Mutating a nanobody against toxin Y4kP

The target is the bacterial toxin Y4kP.

Target sequence: MKIEWLPVAEKNRASQLAYVAERNLWAAIDMGDAIEAAVERLVEHPHIGRLGRREGTRELVVVGTPYVIAYRIESETVVILRLLHGAQRWPRRL

Starting nanobody, numbered sequentially rather than by an antibody scheme: EVQLQASGGGLVQAGGSLRLSCAASGRISSILIVAWFRQAPGKEREFVTAIIWSSDLTSYTDSVKGRFTISRDNAKNTVYLEMNSLKPEDTAVYYCATVTEKGGAPHTDEEIYNYWGQGTQVTVSS

Predicted complex (target, then binder):
């Protein structure tokens, strides 16, 4: 499977990592590694995420973090739609 | 091992600017975080700012936020500290340091840093 990040999802990742890094650079390193590991699992097993809150989407919890990857599967590509904190209000559209 | 060369210090008037450099050599692929610390006469060495070597993620102590910027030039294996709006209380010897192995202590704790450059003096006159 190929991975594509929507621009908004890249911004989500950058913003979440920057927020964490201000207080704890070690936590930011760990979170970055956890996100990469979660994405690698989607490359090998794209259907492991639960069915998402929005139709046609799936959600994978990033292990060891409070973050969730919202994604969909399009042909042979996993499209990363968002990276959100699990306690955040879910956007109306993905 | 890692060797660090700090430079760029000098005398500047309040409100002025300086750019410090920290050139890294040796086993630079092992570097995780590069930080600047400073020590004023008669005071304990204190954390100023840090950058993750592999990314643009940074952390700043509150007293320098908005005035100081840390950055990295990958091609030169050099970290910069751009200091603007300098104040007399910024007067100190500035040290760059690296950590190459993750520990349990925060990145602001100088004791985790295993390689240190020689200091460069920054003096801000009123």
């Amino acid at each position: 499977m190929k991975i594509e990040w929507l621009p908004v999802a890249e911004k989500n990742r950058a913003s979440q990592l920057a927020y964490v890094a201000e207080r704890n650079l070690w936590a930011a390193i760990d979170m970055g590694d956890a996100i990469e590991a979660a994405v690698e699992r989607l490359v090998e097993h794209p259907h492991i995420g639960r069915l998402g809150r929005r139709e046609g989407t799936r959600e994978l919890v990033v292990v060891g973090t409070p973050y969730v990857i919202a994604y969909r599967i399009e042909s042979e590509t996993v499209v990363i739609l968002r990276l959100l904190h699990g306690a955040q209000r879910w956007p109306r559209r993905l | 091992e890692v060797q660090l060369q700090a430079s760029g210090g000098g005398l500047v008037q309040a409100g002025g600017s300086l750019r410090l450099s920290c050139a890294a050599s040796g086993r630079i692929s092992s570097i995780l975080i590069v930080a600047w610390f400073r020590q004023a006469p008669g005071k304990e060495r204190e954390f100023v700012t840090a950058i993750i070597w592999s990314s643009d993620l940074t952390s700043y102590t509150d007293s320098v936020k908005g005035r100081f910027t840390i950055s990295r030039d990958n091609a030169k294996n050099t970290v910069y500290l751009e200091m603007n709006s300098l104040k007399p209380e910024d007067t100190a010897v500035y040290y760059c340091a690296t950590v190459t192995e993750k520990g349990g202590a925060p990145h602001t704790d100088e004791e985790i840093y295993n390689y240190w450059g020689q200091g460069t003096q920054v003096t801000v006159s009123s």

All structures and binding outcomes here are computed predictions, not measurements.

1. The starting nanobody is the first template, the best design so far against which a variant is compared. Its Ala105, in the CDR3 loop, makes a backbone hydrogen bond to the target's Trp26. What follows from mutating Ala105 to Leu? The mutation is predicted to be neutral, and the template stays. Leucine keeps the hydrogen bond and adds no contact, probably because this position works through its main chain.

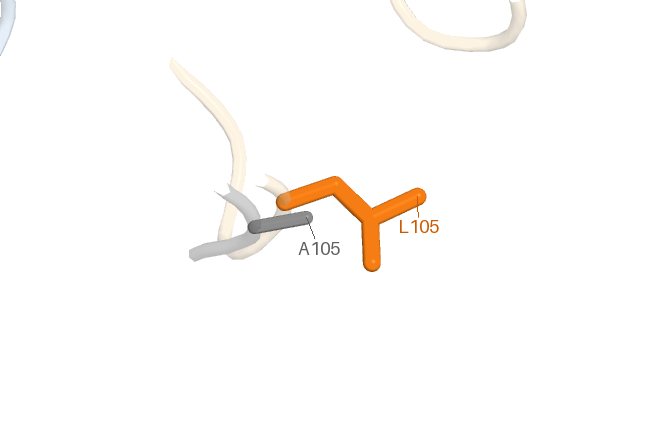
Ala105 to Leu, with no target residue near enough to draw; in the close-ups the old side chain is gray, the new one orange and target residues blue. In every panel, a dashed line is a polar contact in that particular model; the text counts only contacts that most of the models share.

2. Lys102 in CDR3 rests against the target's Trp26 and forms a salt bridge with its Asp30. How does Lys102 to Arg compare? It performs about as well as the template in silico and is not kept. Arginine preserves both interactions, although the binder's Leu57 loses contact with the target's Ala18. Either long, positive side chain seems able to lie along the ring and reach the acid.

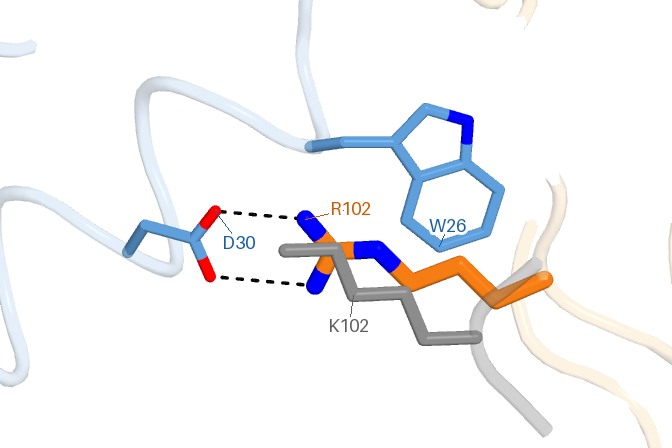
Lys102 to Arg, with the target's Trp26 and Asp30.

3. Ala50 in CDR2 only grazes the target's Leu25. What does Ala50 to Lys do? It is predicted to weaken binding and is dropped. The variant cannot be placed reliably on the target, so its contacts are unknown. A long, charged side chain may fit poorly in a small space beside a hydrophobic leucine.

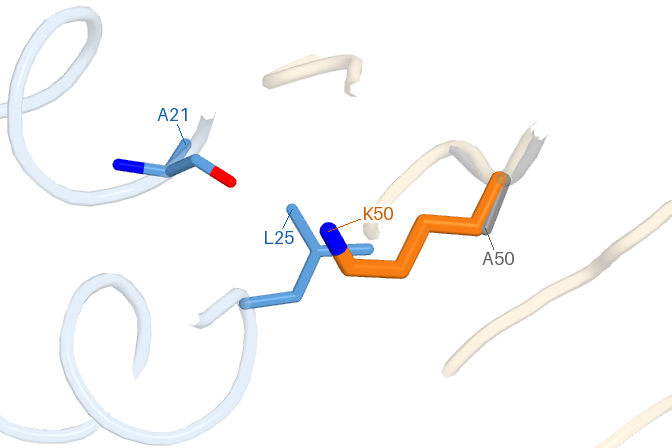
Ala50 to Lys, overlaid on the template's pose, with the target's Ala21 and Leu25.

4. His107 in CDR3 sits against the target's Asn24 and Leu25 and hydrogen-bonds to the Leu25 backbone. What is the effect of His107 to Trp? The variant underperforms badly in silico, with no dependable binding geometry, and is discarded. Histidine's compact ring offers both packing and a polar nitrogen, and the larger indole probably cannot supply them in the same space.

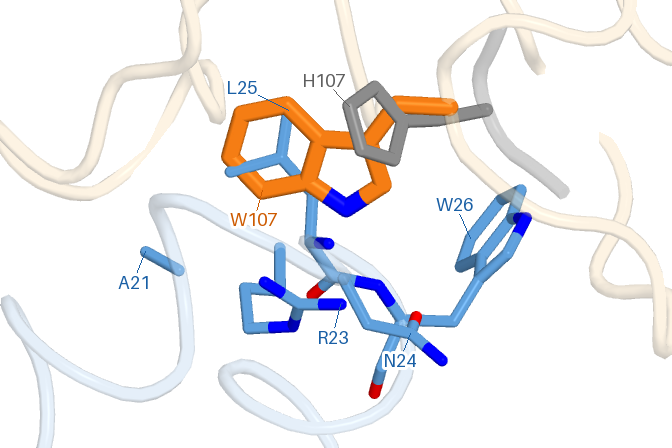
His107 to Trp, overlaid on the template's pose, with the target's Ala21, Arg23, Asn24, Leu25 and Trp26.

5. Leu32 in CDR1 and Ile112 in CDR3 both contact the target's Trp26, while Leu57 in CDR2 covers its helical residues Leu17, Ala18 and Ala21. What happens with Leu32 to Pro, Leu57 to Gly and Ile112 to Leu together? The combination is predicted to be strongly deleterious and is set aside. Its placement on the target is uncertain. Glycine removes a hydrophobic side chain, proline constrains the backbone and leucine shifts a branch point, but their effects cannot be separated.

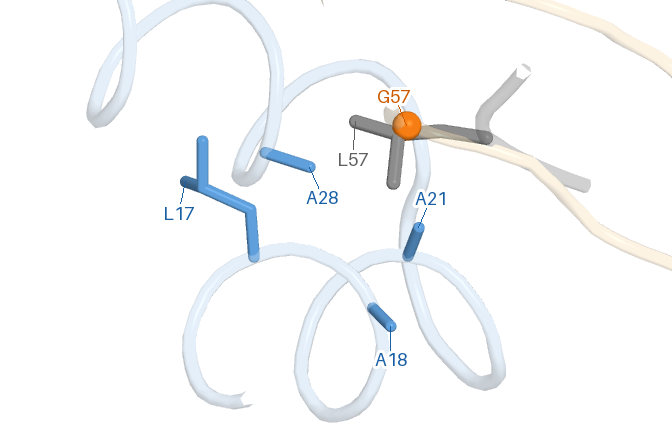
Leu57 to Gly, with the target's Leu17, Ala18, Ala21 and Ala28.

6. Ile33 in CDR1 meets the target's Leu25, Trp26 and Ile29. Ser59 in CDR2 hydrogen-bonds to the backbone of the target's Glu22 and touches its Leu25, and Val99 in CDR3 leans on its Trp26. How does a variant with Ile33 to Val, Ser59 to Leu and Val99 to Met fare? It is predicted to bind more weakly, so the template stands. No trustworthy arrangement of the complex emerges. Losing the serine hydroxyl could matter, as could resizing either hydrophobic residue.

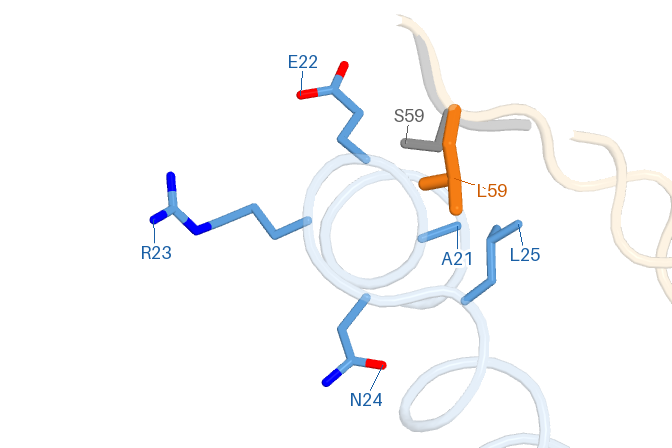
Ser59 to Leu, overlaid on the template's pose, with target residues Ala21 through Leu25.

7. In CDR3, Lys102 contacts the target's Trp26 and Asp30, Gly103 brushes Trp26, and Ala105 bonds to Trp26 through its backbone. What comes of combining Lys102 to Arg, Gly103 to Ser and Ala105 to Leu? This variant outperforms the template in silico and replaces it, carrying all three mutations forward. Arg102 and Leu105 keep the earlier interactions, and Ser103 makes no lasting contact, so the contacts do not explain the gain. The arginine and leucine were each neutral alone. Serine might restrain the loop, but it is not tested by itself, and the benefit may need the combination.

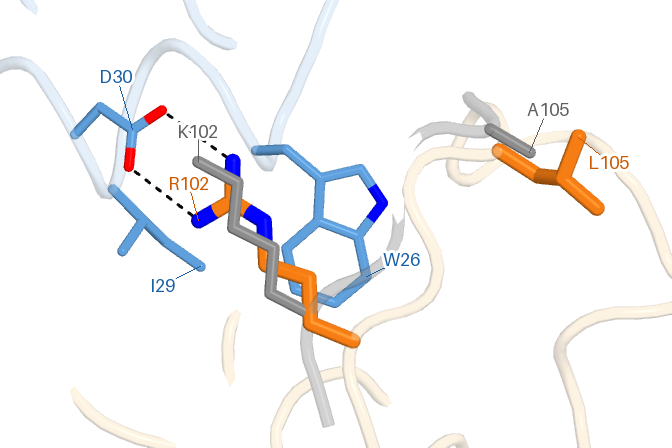
Lys102 to Arg and Ala105 to Leu, with the target's Trp26, Ile29 and Asp30.

8. Glu101 in CDR3 has no persistent contact with the target. Does reversing its charge, Glu101 to Lys, matter? The mutation is predicted to strengthen binding, and Lys101 joins the template. It makes only a glancing contact with the target's Trp26, which explains little. A positive charge may suit a loop that approaches the target's Asp30 better than a negative one, although Lys101 forms no salt bridge with it.

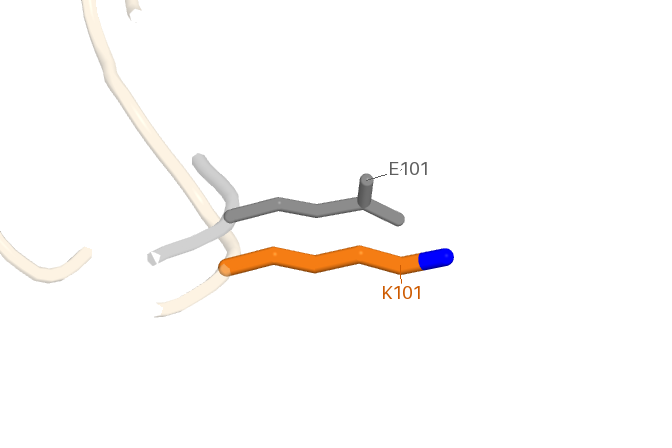
Glu101 to Lys, with no target residue near enough to draw.

9. Leu32 lies against the target's Trp26, Ser103 now skims the same residue, and Thr58 in CDR2 lightly touches the target's Ala21, Glu22 and Leu25. What results from Leu32 to Met, Thr58 to Ser and Ser103 to Phe? Together they are predicted to be neutral, and none is retained. Met32 still meets Trp26, Ser58 keeps the same faint contacts, and Phe103 finds no regular partner. The first two are conservative changes and the new ring goes unused, which may explain the tie, though opposing effects could also cancel.

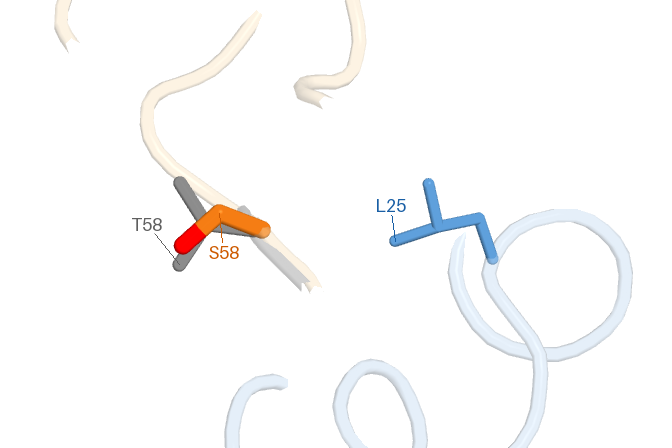
Thr58 to Ser, with the target's Leu25.

10. Thr58 and Ser103 sit at the fringe of the interface, while Arg102 lies on the target's Trp26 and pairs with its Asp30. What about Thr58 to Leu, Arg102 to Tyr and Ser103 to Glu? The variant is predicted to bind far more weakly and is rejected. Tyr102 still contacts Trp26, but the salt bridge is gone. Leu58 remains marginal and Glu103 has no stable contact. Removing a positive charge and adding a negative one near Asp30 is a plausible cause, though no single mutation is isolated.

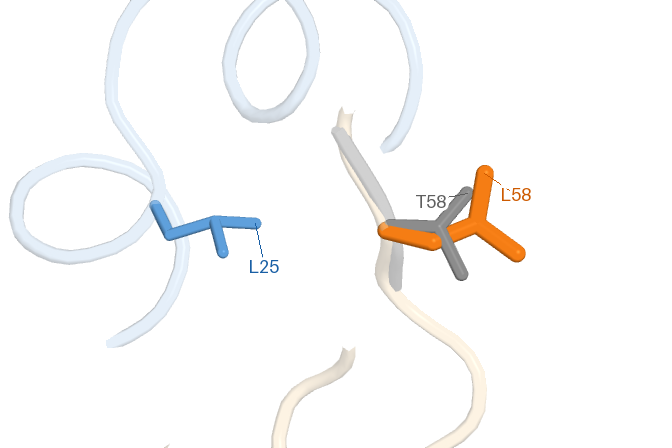
Thr58 to Leu, with the target's Leu25.

11. Ile112 is one of the CDR3 side chains against the target's Trp26. How does Ile112 to Trp change things? It is predicted to weaken binding greatly, so isoleucine stays. The new tryptophan hardly reaches Trp26, and the binder's Ser59 loses its hydrogen bond to the target's Glu22 backbone. The bulky ring probably fits poorly and shifts the binder enough to disturb another loop.

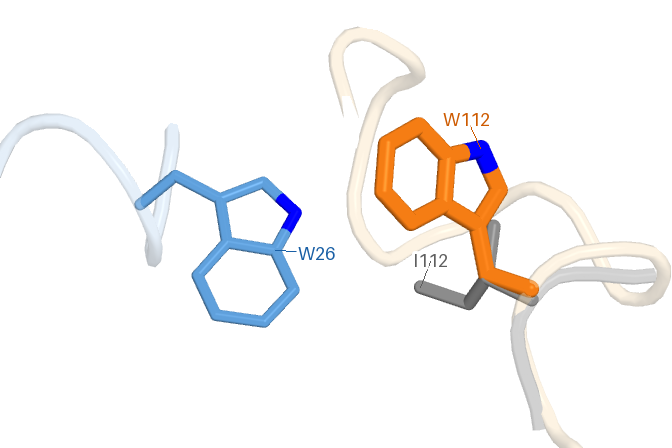
Ile112 to Trp, with the target's Trp26.

12. Leu32 contacts the target's Trp26 from CDR1. What is the result of Leu32 to Ile, a swap between isomers? The mutation is predicted to be beneficial, and this variant becomes the template. Ile32 has the same partner, so the contacts give no clear reason. Branching closer to the backbone may fit the ring better or steady the loop.

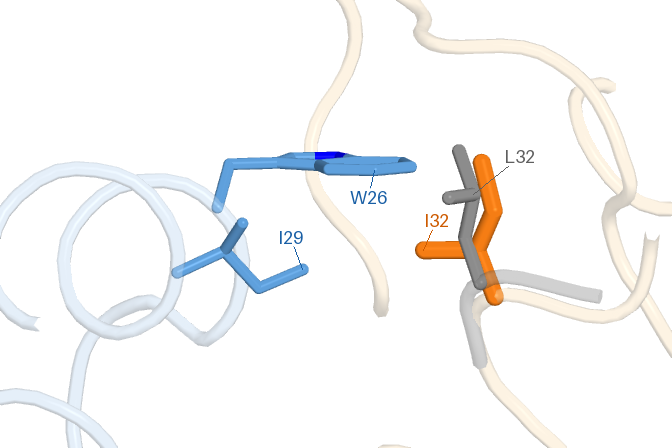
Leu32 to Ile, with the target's Trp26 and Ile29.

13. Pro106 in CDR3 makes only slight contact with the target's Trp26. What does Pro106 to Val bring? The variant underperforms in silico and is not adopted. Valine grazes the target's Asn24 as well as Trp26 but sits firmly on neither. Proline's rigidity probably helps position its neighbors, Leu105 and His107, which both hydrogen-bond to the target.

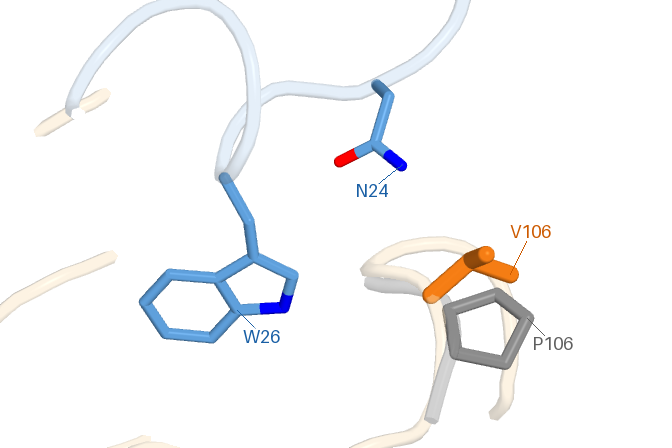
Pro106 to Val, with the target's Asn24 and Trp26.

14. Ser29 in CDR1 makes no consistent contact with the target. What is expected from Ser29 to Asp? Predicted binding is essentially unchanged, as is the template. Aspartate also has no partner, so its charge probably lies too far from the interface to matter.

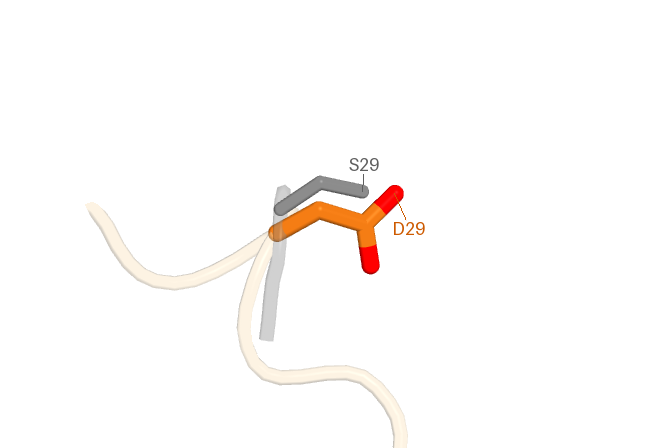
Ser29 to Asp, with no target residue near enough to draw.

15. In the current template, Ile33 rests on the target's Leu25 and Trp26. How does Ile33 to Pro perform? It is predicted to be highly deleterious and is dropped. Proline keeps Trp26 but loses Leu25. The binder's Ser59 also loses Leu25, and its Leu57 trades the target's Ala21 for Ala28. The shorter side chain and constrained backbone probably unsettle the fit around Leu25, with effects that spread to CDR2.

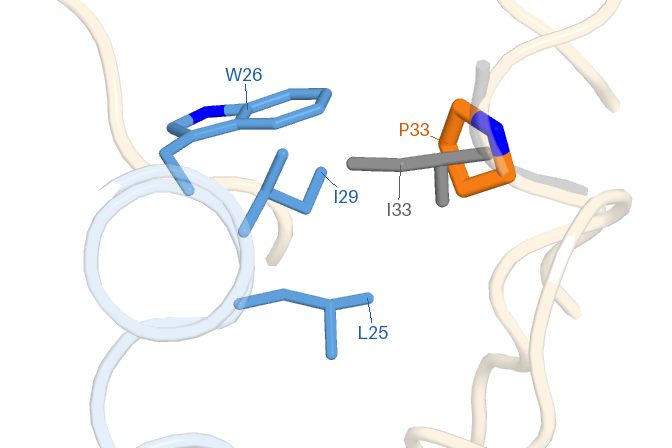
Ile33 to Pro, with the target's Leu25, Trp26 and Ile29.

16. Ser54 in CDR2 has no regular partner on the target. What effect does Ser54 to Lys have? The variant matches the template in silico and is not carried forward. Lysine likewise stays clear of the target, which suggests that added positive charge is not useful in every location.

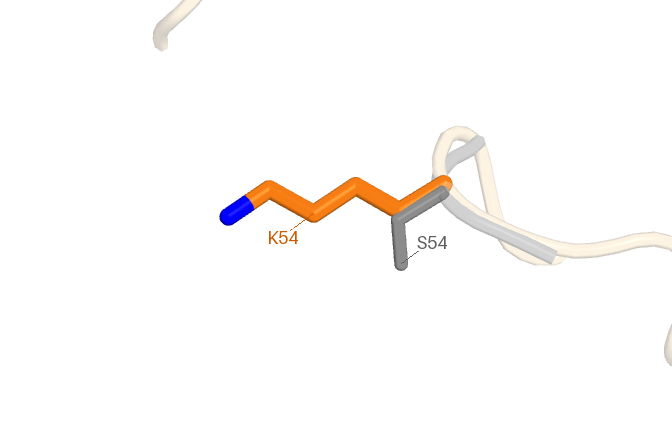
Ser54 to Lys, with no target residue near enough to draw.

17. Glu111 in CDR3 forms no lasting contact with the target. What follows from Glu111 to Arg? This charge reversal is predicted to be neutral, leaving the template as it is. Arginine gains no contact. The contrast with Glu101 to Lys suggests that the position of a charge matters more than the nanobody's net charge.

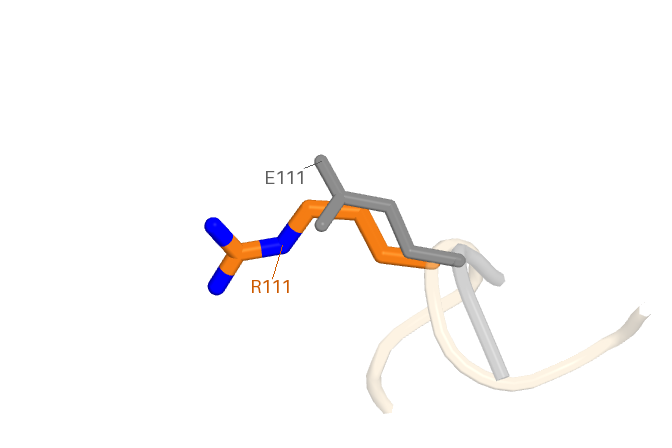
Glu111 to Arg, with no target residue near enough to draw.

The best design overall is variant 12, which carries Leu32 to Ile, Glu101 to Lys, Lys102 to Arg, Gly103 to Ser and Ala105 to Leu. It is predicted to bind far more tightly than the starting nanobody, and its modelled interface is moderately confident.

Final sequence: EVQLQASGGGLVQAGGSLRLSCAASGRISSIIIVAWFRQAPGKEREFVTAIIWSSDLTSYTDSVKGRFTISRDNAKNTVYLEMNSLKPEDTAVYYCATVTKRSGLPHTDEEIYNYWGQGTQVTVSS

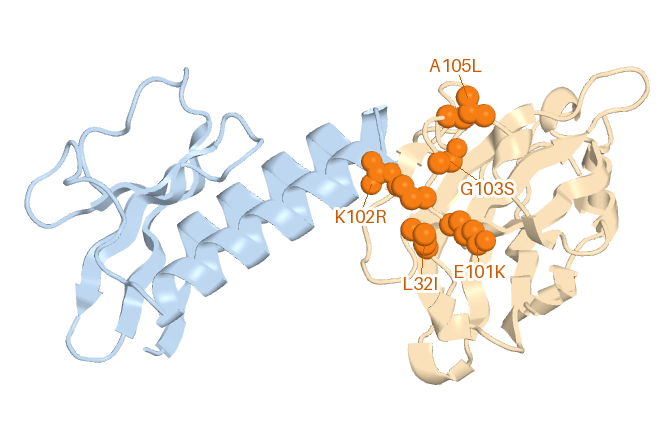
The final complex, with the target pale blue, the binder pale orange and the side chains that differ from the start as orange spheres.

The predictions favor a binder that surrounds the target's Leu25 and Trp26 with medium-sized hydrophobic side chains. The binder's Ile32, Ile33, Val99 and Ile112 gather on Trp26, with Ile33 also covering Leu25. Its Ile52 meets the target's Leu25 and Ile29, and its Leu57 lies along the target's Leu17 and Ala21.

The favored polar contacts are hydrogen bonds from Ser59 and His107 to the target's backbone at Glu22 and Leu25, and from the main chain of position 105 to Trp26. Position 102 suits lysine or arginine, which can lie on Trp26 while pairing with the target's Asp30. Beside it, lysine is preferred to glutamate at 101, whereas the charge changes tried at 29, 54 and 111 make little predicted difference.

The predictions argue against tryptophan at binder positions 107 and 112, lysine at 50, proline at 33 and valine in place of Pro106. Less certainly, since these changes come only in combinations, they discourage removing the Leu57 side chain, the Ser59 hydroxyl or the positive charge at 102.